User: How can an antibody grip a surface where charged lysines sit among nonpolar side chains and exposed backbone? That is the problem at this site on a GNAT family N-acetyltransferase from Alteromonadales.

Target: MKTISPSVATYNELRKKVGWGNTSPEQAKTALNNSLFHVIAISNEEVIGMARVIGDGAMFFYIQDLVVDPSFQRKGVGGMLMQKIESYLVKSALPGVTIGLLSAKGKENFYQRYGYNVRDGSLLGLGMCKFIE

Starting Fv: VH: QVQLVESGGGVVQPGRSLRLSCAASGFTFSKESMHWVRQAPGKGLEWVAVIARNPSNKYSVDSVKGRFTISRDNSKNTLFLQMNSLRAEDTAVYYCAKDLNPNSGDYDMDVWGQGTTVTVSS VL: QSVLTQPPSVSAAPGQKVTISCSGSSSKAEDYGFSWYQQLPGTAPKLLIYDDDKRPSGIPDRFSGSKSGTSTTLGITGLQTGDEADYYCGTTDTDTNSFVFGGGTKLTVL

Predicted starting complex, target first:
């Protein structure tokens, strides 16, 4: 594990491997440069997983791009990436901070193991998103 | 200039208490994680405890859990180590250290104080 | 009882290279980066290397770090008599949010 940004090329390659679309190199560079925290997993000099935290560094943090190369899935890599993010949040997050994410379908239990709550509309409203085309 | 100065060391009997202080200057103390590290005479370094910018996020080595408490007063730029139920094996030089990067998932201790000596003997 | 194992001592002549190894038993999953510390006689430790191979400002490039498998290595080239010191590796345990040092290596410059 390394707490560094992937290259733009690596970022796009990993997203492609898991079926997420490409972004322009310029947009990817801006996204990676504006992140609060990066972690990558390396096996045999190859980046096999990544995750990042975005936000304002004060009140709101958001976990994004937790991706593991399909060839290396189900080997604990996602958990190792997430544990590194949690260690960062232990160091950085003050009381009163909100940490958010949108889980991929069927991955809610993975994040619940780290104390993230599903917002089901009973106590707090549902999560909301808008996709720009 | 980043500077850390420890104080409060001394000679105490087993079972007694002692409180160490570390005065910090030259950086924004409230944003940084802070560590205590000790070194018994003629021995290697042993990490003791860390406290994050959120003072409720604090962790220690198993051998001192329940006896030592790390704390901080950000208004006075001061780190503390409360040491209760002291034992002979707690005899060491105690260093405070600043963590390198509050936005990292790793601990790296980049600035150290000169240390304060604690001797636990009858 | 240290998770990190270092040789107790190494020696080399002025101007030569030396390497100091540091290995962890089950660190493959939980070790995310290694750091190296120099402790000159009678002084506080000083950070030499962090995140396996990065140097803080002010550390000359004759000090280097590398990682291979479960082992990390501090390399020192162009040895000087002032490099005679104890050297410690260390790593973060993110499962417990704690830190561990290796047992230390005494470098003698002959």
């Amino acid at each position: 594990m390394k707490t560094i940004s992937p290259s733009v090329a690596t970022y796009n390659e990993l997203r492609k491997k898991v079926g997420w679309g490409n972004t322009s190199p310029e947009q990817a560079k801006t996204a990676l440069n504006n992140s609060l925290f990066h972690v990558i997993a390396i096996s045999n000099e190859e980046v096999i997983g990544m995750a990042r935290v975005i936000g304002d560094g004060a009140m709101f943090f958001y976990i994004q791009d937790l991706v593991v190369d399909p060839s290396f899935q189900r080997k604990g890599v996602g958990g190792m990436l997430m544990q590194k993010i949690e260690s960062y949040l232990v160091k950085s997050a003050l009381p009163g901070v909100t940490i958010g994410l949108l889980s991929a379908k069927g991955k809610e239990n993975f994040y619940q193991r780290y104390g993230y709550n599903v917002r089901d509309g009973s106590l707090l409203g549902l999560g909301m998103c808008k996709f720009i085309e | 200039q980043v500077q850390l100065v420890e104080s409060g060391g001394g000679v105490v009997q087993p079972g007694r208490s002692l409180r160490l202080s570390c005065a910090a200057s030259g950086f924004t103390f409230s944003k940084e994680s802070m560590h205590w590290v000790r070194q018994a005479p003629g021995k290697g370094l042993e990490w003791v405890a860390v406290i994050a910018r959120n003072p409720s996020n604090k962790y220690s080595v198993d051998s001192v859990k329940g006896r030592f408490t790390i704390s901080r007063d950000n208004s006075k730029n001061t780190l503390f180590l409360q040491m209760n139920s002291l034992r002979a094996e707690d005899t060491a030089v105690y260093y405070c250290a600043k963590d390198l990067n509050p936005n990292s998932g790793d601990y790296d201790m980049d600035v150290w104080g000169q240390g304060t000596t604690v001797t636990v003997s009858s | 009882q240290s998770v990190l194992t270092q040789p107790p001592s190494v020696s080399a002549a002025p101007g030569q290279k030396v390497t100091i190894s540091c290995s962890g038993s089950s660190s493959k999953a939980e070790d995310y980066g290694f750091s190296w510390y120099q402790q000159l006689p009678g002084t506080a430790p000083k950070l030499l290397i962090y995140d396996d191979d990065k140097r803080p400002s002010g550390i000359p490039d004759r000090f280097s770090g590398s990682k291979s498998g479960t082992s990390t290595t501090l390399g020192i080239t162009g040895l000087q008599t002032g490099d005679e010191a104890d050297y410690y590796c260390g790593t973060t345990d993110t499962d417990t949010n704690s830190f561990v040092f290796g047992g230390g290596t005494k470098l003698t410059v002959l």

Reply: The structures here are computed, so every effect on binding is a prediction, not a measurement. H: and L: mark the heavy and light chains, each numbered sequentially; target residues have no prefix.

Initially, CDR-H3 surrounds K91 and forms a salt bridge with K84, while CDR-H2 covers V90, S92, L94 and P95. The light chain reaches M1, K2 and the helix bearing Q83 and S87.

User: What comes of G to A at position H:105 with D to F at position L:31?

Reply: This step is predicted to strengthen binding greatly and becomes the running best. In CDR-H3, glycine only grazes F37, K84, S87 and Y88, whereas alanine, with its added methyl, packs against them. In CDR-L1, an aspartate that skims M1 gives way to a phenylalanine resting on M1 and M80, with a backbone hydrogen bond to M1. H:R53 and H:S104 also gain hydrogen bonds to K91. Better nonpolar packing probably helps, though neither change is tested alone.

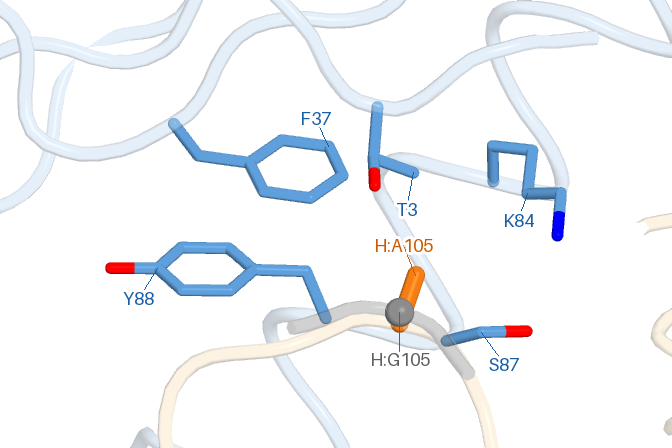
G to A at position H:105 near T3, F37, K84, S87 and Y88, with old side chains gray, new ones orange and target residues blue. Each close-up shows one of several predicted models, with close polar atoms joined by dashes; the text follows the consensus of the predictions, so the two can differ.

User: And R to H at position H:53 with N to F at position H:103?

Reply: The variant underperforms badly in silico and is dropped. The arginine lies against S92 and L94 and hydrogen-bonds to the backbone of K91 and S92; the asparagine also bonds to S92. Histidine may lack the reach, and phenylalanine lacks the polar group, but the model cannot place this variant reliably.

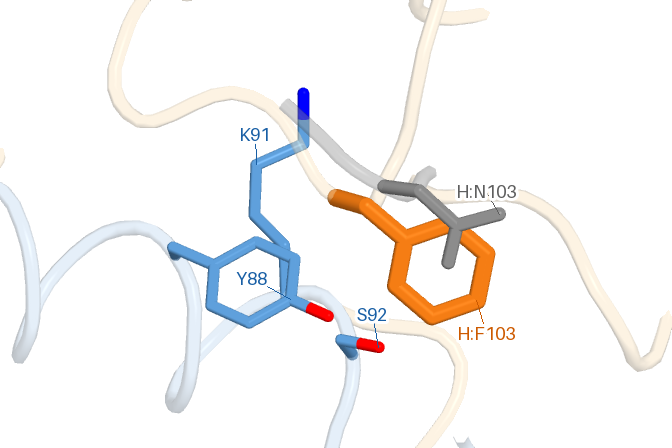
N to F at position H:103, overlaid on the earlier pose beside Y88, K91 and S92.

User: What about Y to D at position H:107 and F to K at position L:31?

Reply: Binding is much less likely, by the model, so the running best stands. The tyrosine packs against K91, and the phenylalanine against M1 and M80. No dependable complex emerges, but charged groups are plausibly poor substitutes for rings lying on nonpolar atoms.

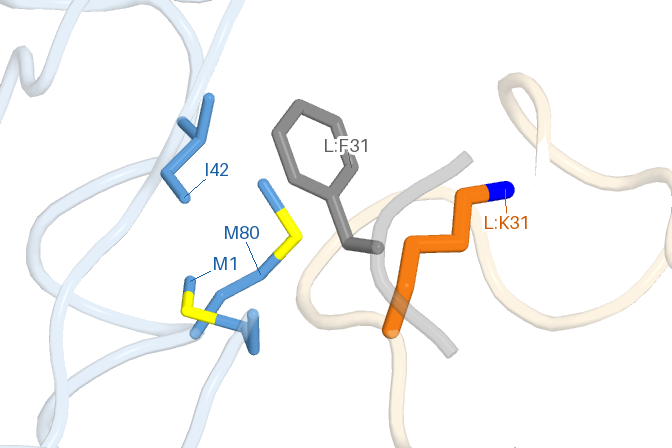
F to K at position L:31, overlaid on the earlier pose near M1, I42 and M80.

User: In CDR-H2, how do N to S at position H:57 and Y to M at position H:59 fare?

Reply: They are predicted to weaken binding and are not kept. Both original residues press on V90, and the asparagine hydrogen-bonds to its backbone. Serine hardly reaches it, and methionine makes no lasting contact. H:P102 gains a backbone bond to S92, while H:S104 loses its bond to K91. Uncovering V90 is a likely cost.

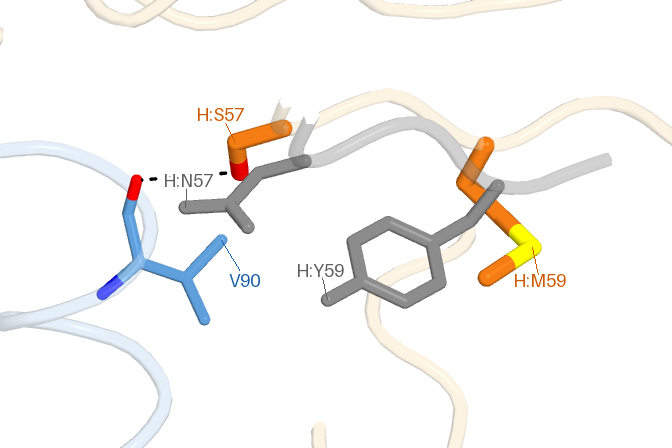
N to S at position H:57 and Y to M at position H:59, with V90.

User: Take A to E at position H:52 with Y to W at position H:59.

Reply: That pair heavily underperforms the running best in silico and is set aside. The alanine sits at the edge of V90 and K91, with the tyrosine against V90. Larger replacements might crowd this spot, although their placement is uncertain.

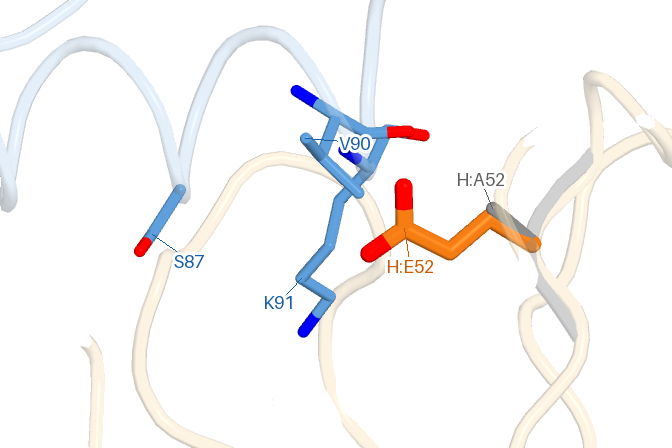
A to E at position H:52, overlaid on the earlier pose by S87, V90 and K91.

User: What follows from P to Q at position H:102 and E to V at position L:30?

Reply: Predicted binding weakens sharply, so neither carries forward. The proline only brushes K91 and S92, as the glutamate does M1, I42, S43 and N44. These light contacts do not explain the result, and the variant has no trustworthy structure. Proline may help shape CDR-H3.

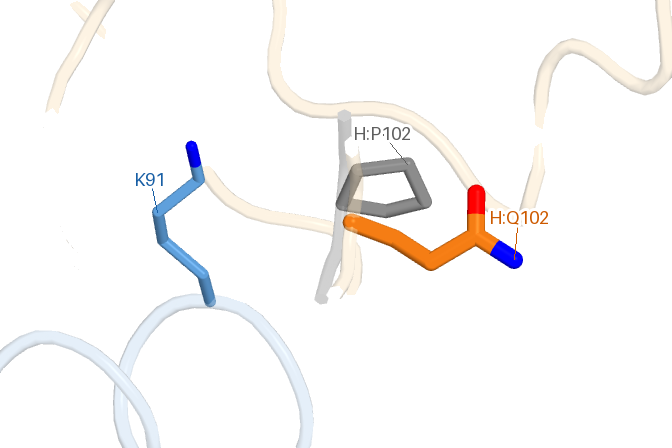
P to Q at position H:102, shown with K91.

User: How about N to L at position H:57 with N to G at position H:101?

Reply: By the model, this design is far less likely to bind, and it is discarded. Leucine still touches V90 but cannot make asparagine's hydrogen bond, while glycine preserves the backbone bond to K91. H:A52 gains packing on V90 and L:D51 a bond to K2, but H:Y59 loses its V90 packing, H:R53 its bond to K91, and H:N103 its bond to S92. A more flexible CDR-H3 could contribute.

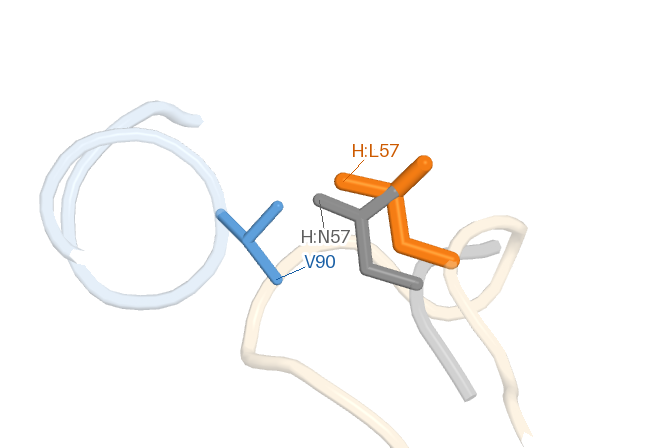
N to L at position H:57, next to V90.

User: Suppose the step is S to M at position H:104 and T to L at position L:94.

Reply: It is predicted to weaken binding greatly, leaving the running best in place. The serine hydrogen-bonds to K91; the CDR-L3 threonine meets K84 and bonds to Q83 through its backbone. Both changes trade a small hydroxyl side chain for nonpolar bulk, which may fit poorly, though the new contacts are unresolved.

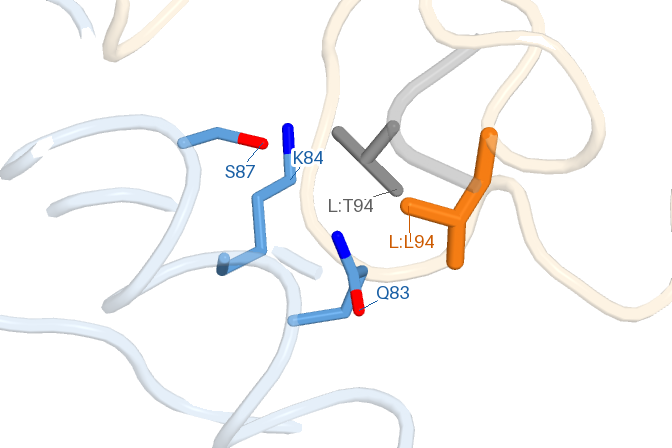
T to L at position L:94, overlaid on the earlier pose with Q83, K84 and S87.

User: And A to F at position H:52 with S to Q at position H:104?

Reply: These underperform by a wide margin in silico and are left behind. Phenylalanine adds bulk where alanine skirts V90 and K91, and glutamine is longer than the serine that bonds to K91. Without a reliable arrangement to inspect, crowding is only an inference.

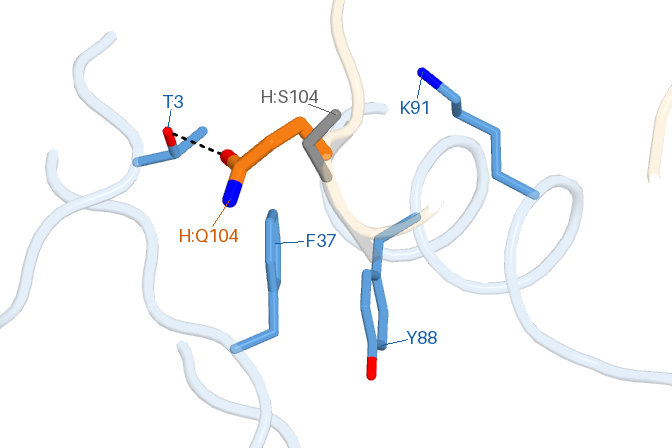
S to Q at position H:104 amid T3, F37, Y88 and K91.

User: What happens with N to G at position H:103 and S to Y at position H:104?

Reply: The model makes binding much less likely, so both originals stay. The side chains that hydrogen-bond to S92 and K91 are gone, and no convincing complex forms. Methionine, glutamine and tyrosine all exceed serine in size, suggesting limited room at H:104, but each comes with another change.

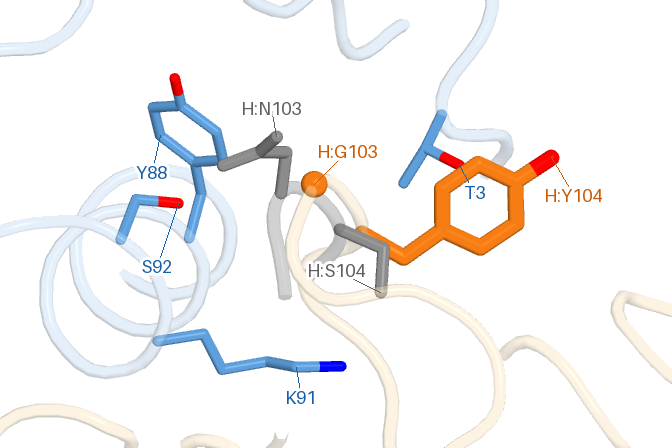
N to G at position H:103 and S to Y at position H:104, with T3, Y88, K91 and S92.

User: Consider Y to R at position H:107 with D to N at position L:52.

Reply: A large weakening of binding is predicted, and the running best holds. Arginine puts positive charge where tyrosine lies against K91, and asparagine removes the CDR-L2 charge that pairs with K2. The resulting geometry is unclear, but both changes plausibly suit these lysines less well.

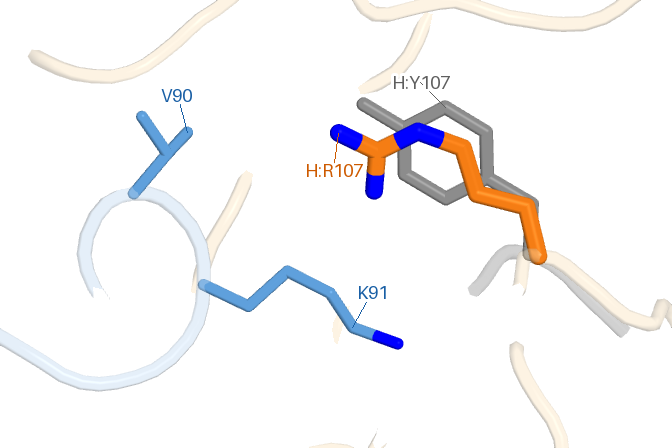
Y to R at position H:107 near V90 and K91.

User: What of G to S at position L:33 and D to A at position L:95?

Reply: This variant outperforms in silico and becomes the running best. Serine lightly touches M1 and K84, where glycine has no stable contact; alanine, like the aspartate, only grazes Q83. Those contacts explain little. The benefit may be indirect, since H:P102 gains a backbone hydrogen bond to S92 and L:T94 gains a hydrogen bond to Q83.

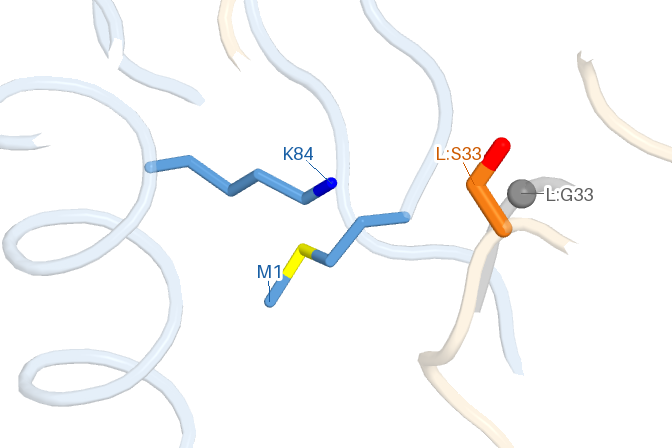
G to S at position L:33, with M1 and K84.

User: In CDR-L3, how do T to D at position L:92 and N to F at position L:97 compare?

Reply: Together they are predicted to strengthen binding, and both join the running best. The asparagine by now only skims S87 and V90, whereas phenylalanine lies across E86, S87 and V90. Threonine has no persistent contact, while aspartate just reaches K84. Broader helix coverage, perhaps with some charge attraction, seems to outweigh a lost hydrogen bond between L:T94 and Q83.

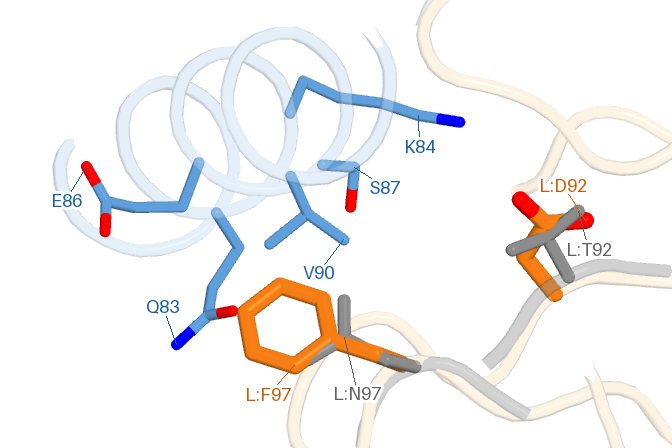
T to D at position L:92 and N to F at position L:97, along Q83, K84, E86, S87 and V90.

User: And T to F at position L:94 with F to Q at position L:97?

Reply: The result is less likely to bind, by the model, and is not retained. L:F94 keeps threonine's packing on Q83 and K84 and adds S87, while L:S33 gains a bond to the M1 backbone. L:Q97 touches and hydrogen-bonds to S87 but gives up the ring's packing on E86 and V90, which may matter more.

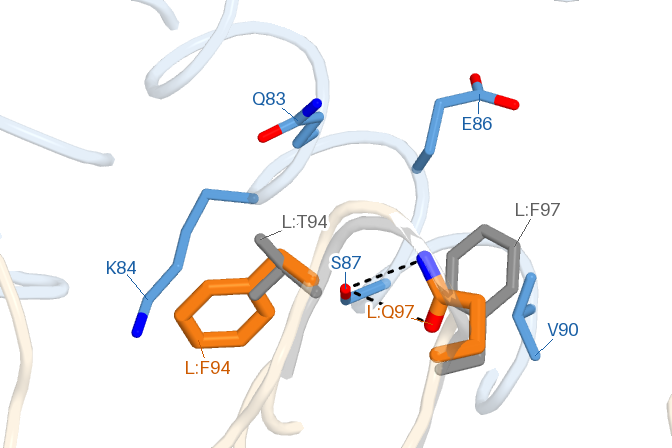
T to F at position L:94 and F to Q at position L:97, along Q83, K84, E86, S87 and V90.

User: Which design is best overall?

Reply: The one carrying H:A105, L:F31, L:S33, L:D92, L:A95 and L:F97, which far outperforms the start in silico.

Its sequence: VH: QVQLVESGGGVVQPGRSLRLSCAASGFTFSKESMHWVRQAPGKGLEWVAVIARNPSNKYSVDSVKGRFTISRDNSKNTLFLQMNSLRAEDTAVYYCAKDLNPNSADYDMDVWGQGTTVTVSS VL: QSVLTQPPSVSAAPGQKVTISCSGSSSKAEFYSFSWYQQLPGTAPKLLIYDDDKRPSGIPDRFSGSKSGTSTTLGITGLQTGDEADYYCGTDDTATFSFVFGGGTKLTVL

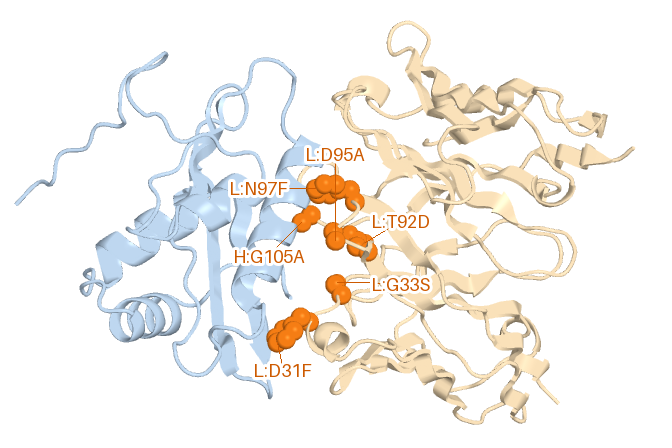
The whole final complex, with the target pale blue, the binder pale orange and side chains that differ from the start as orange spheres.

User: So what does this target want from a binder?

Reply: The predictions favor acidic partners for its lysines: H:D99 for K91, H:D106 for K84, and L:D51 and L:D52 for K2. They favor a small nonpolar residue at H:105 against F37 and Y88, and aromatic rings at L:31 by M1 and M80, at L:97 and H:59 over V90, and at H:107 along K91. Hydrogen bonding from H:R53, H:N57 and H:S104 completes the modelled hold on V90 through S92.

Because the changes come in pairs, individual preferences remain inferences. Still, the predictions argue against adding bulk at H:52 or H:104, replacing those rings with charged or polar side chains, and stripping away hydrogen bonds around K91.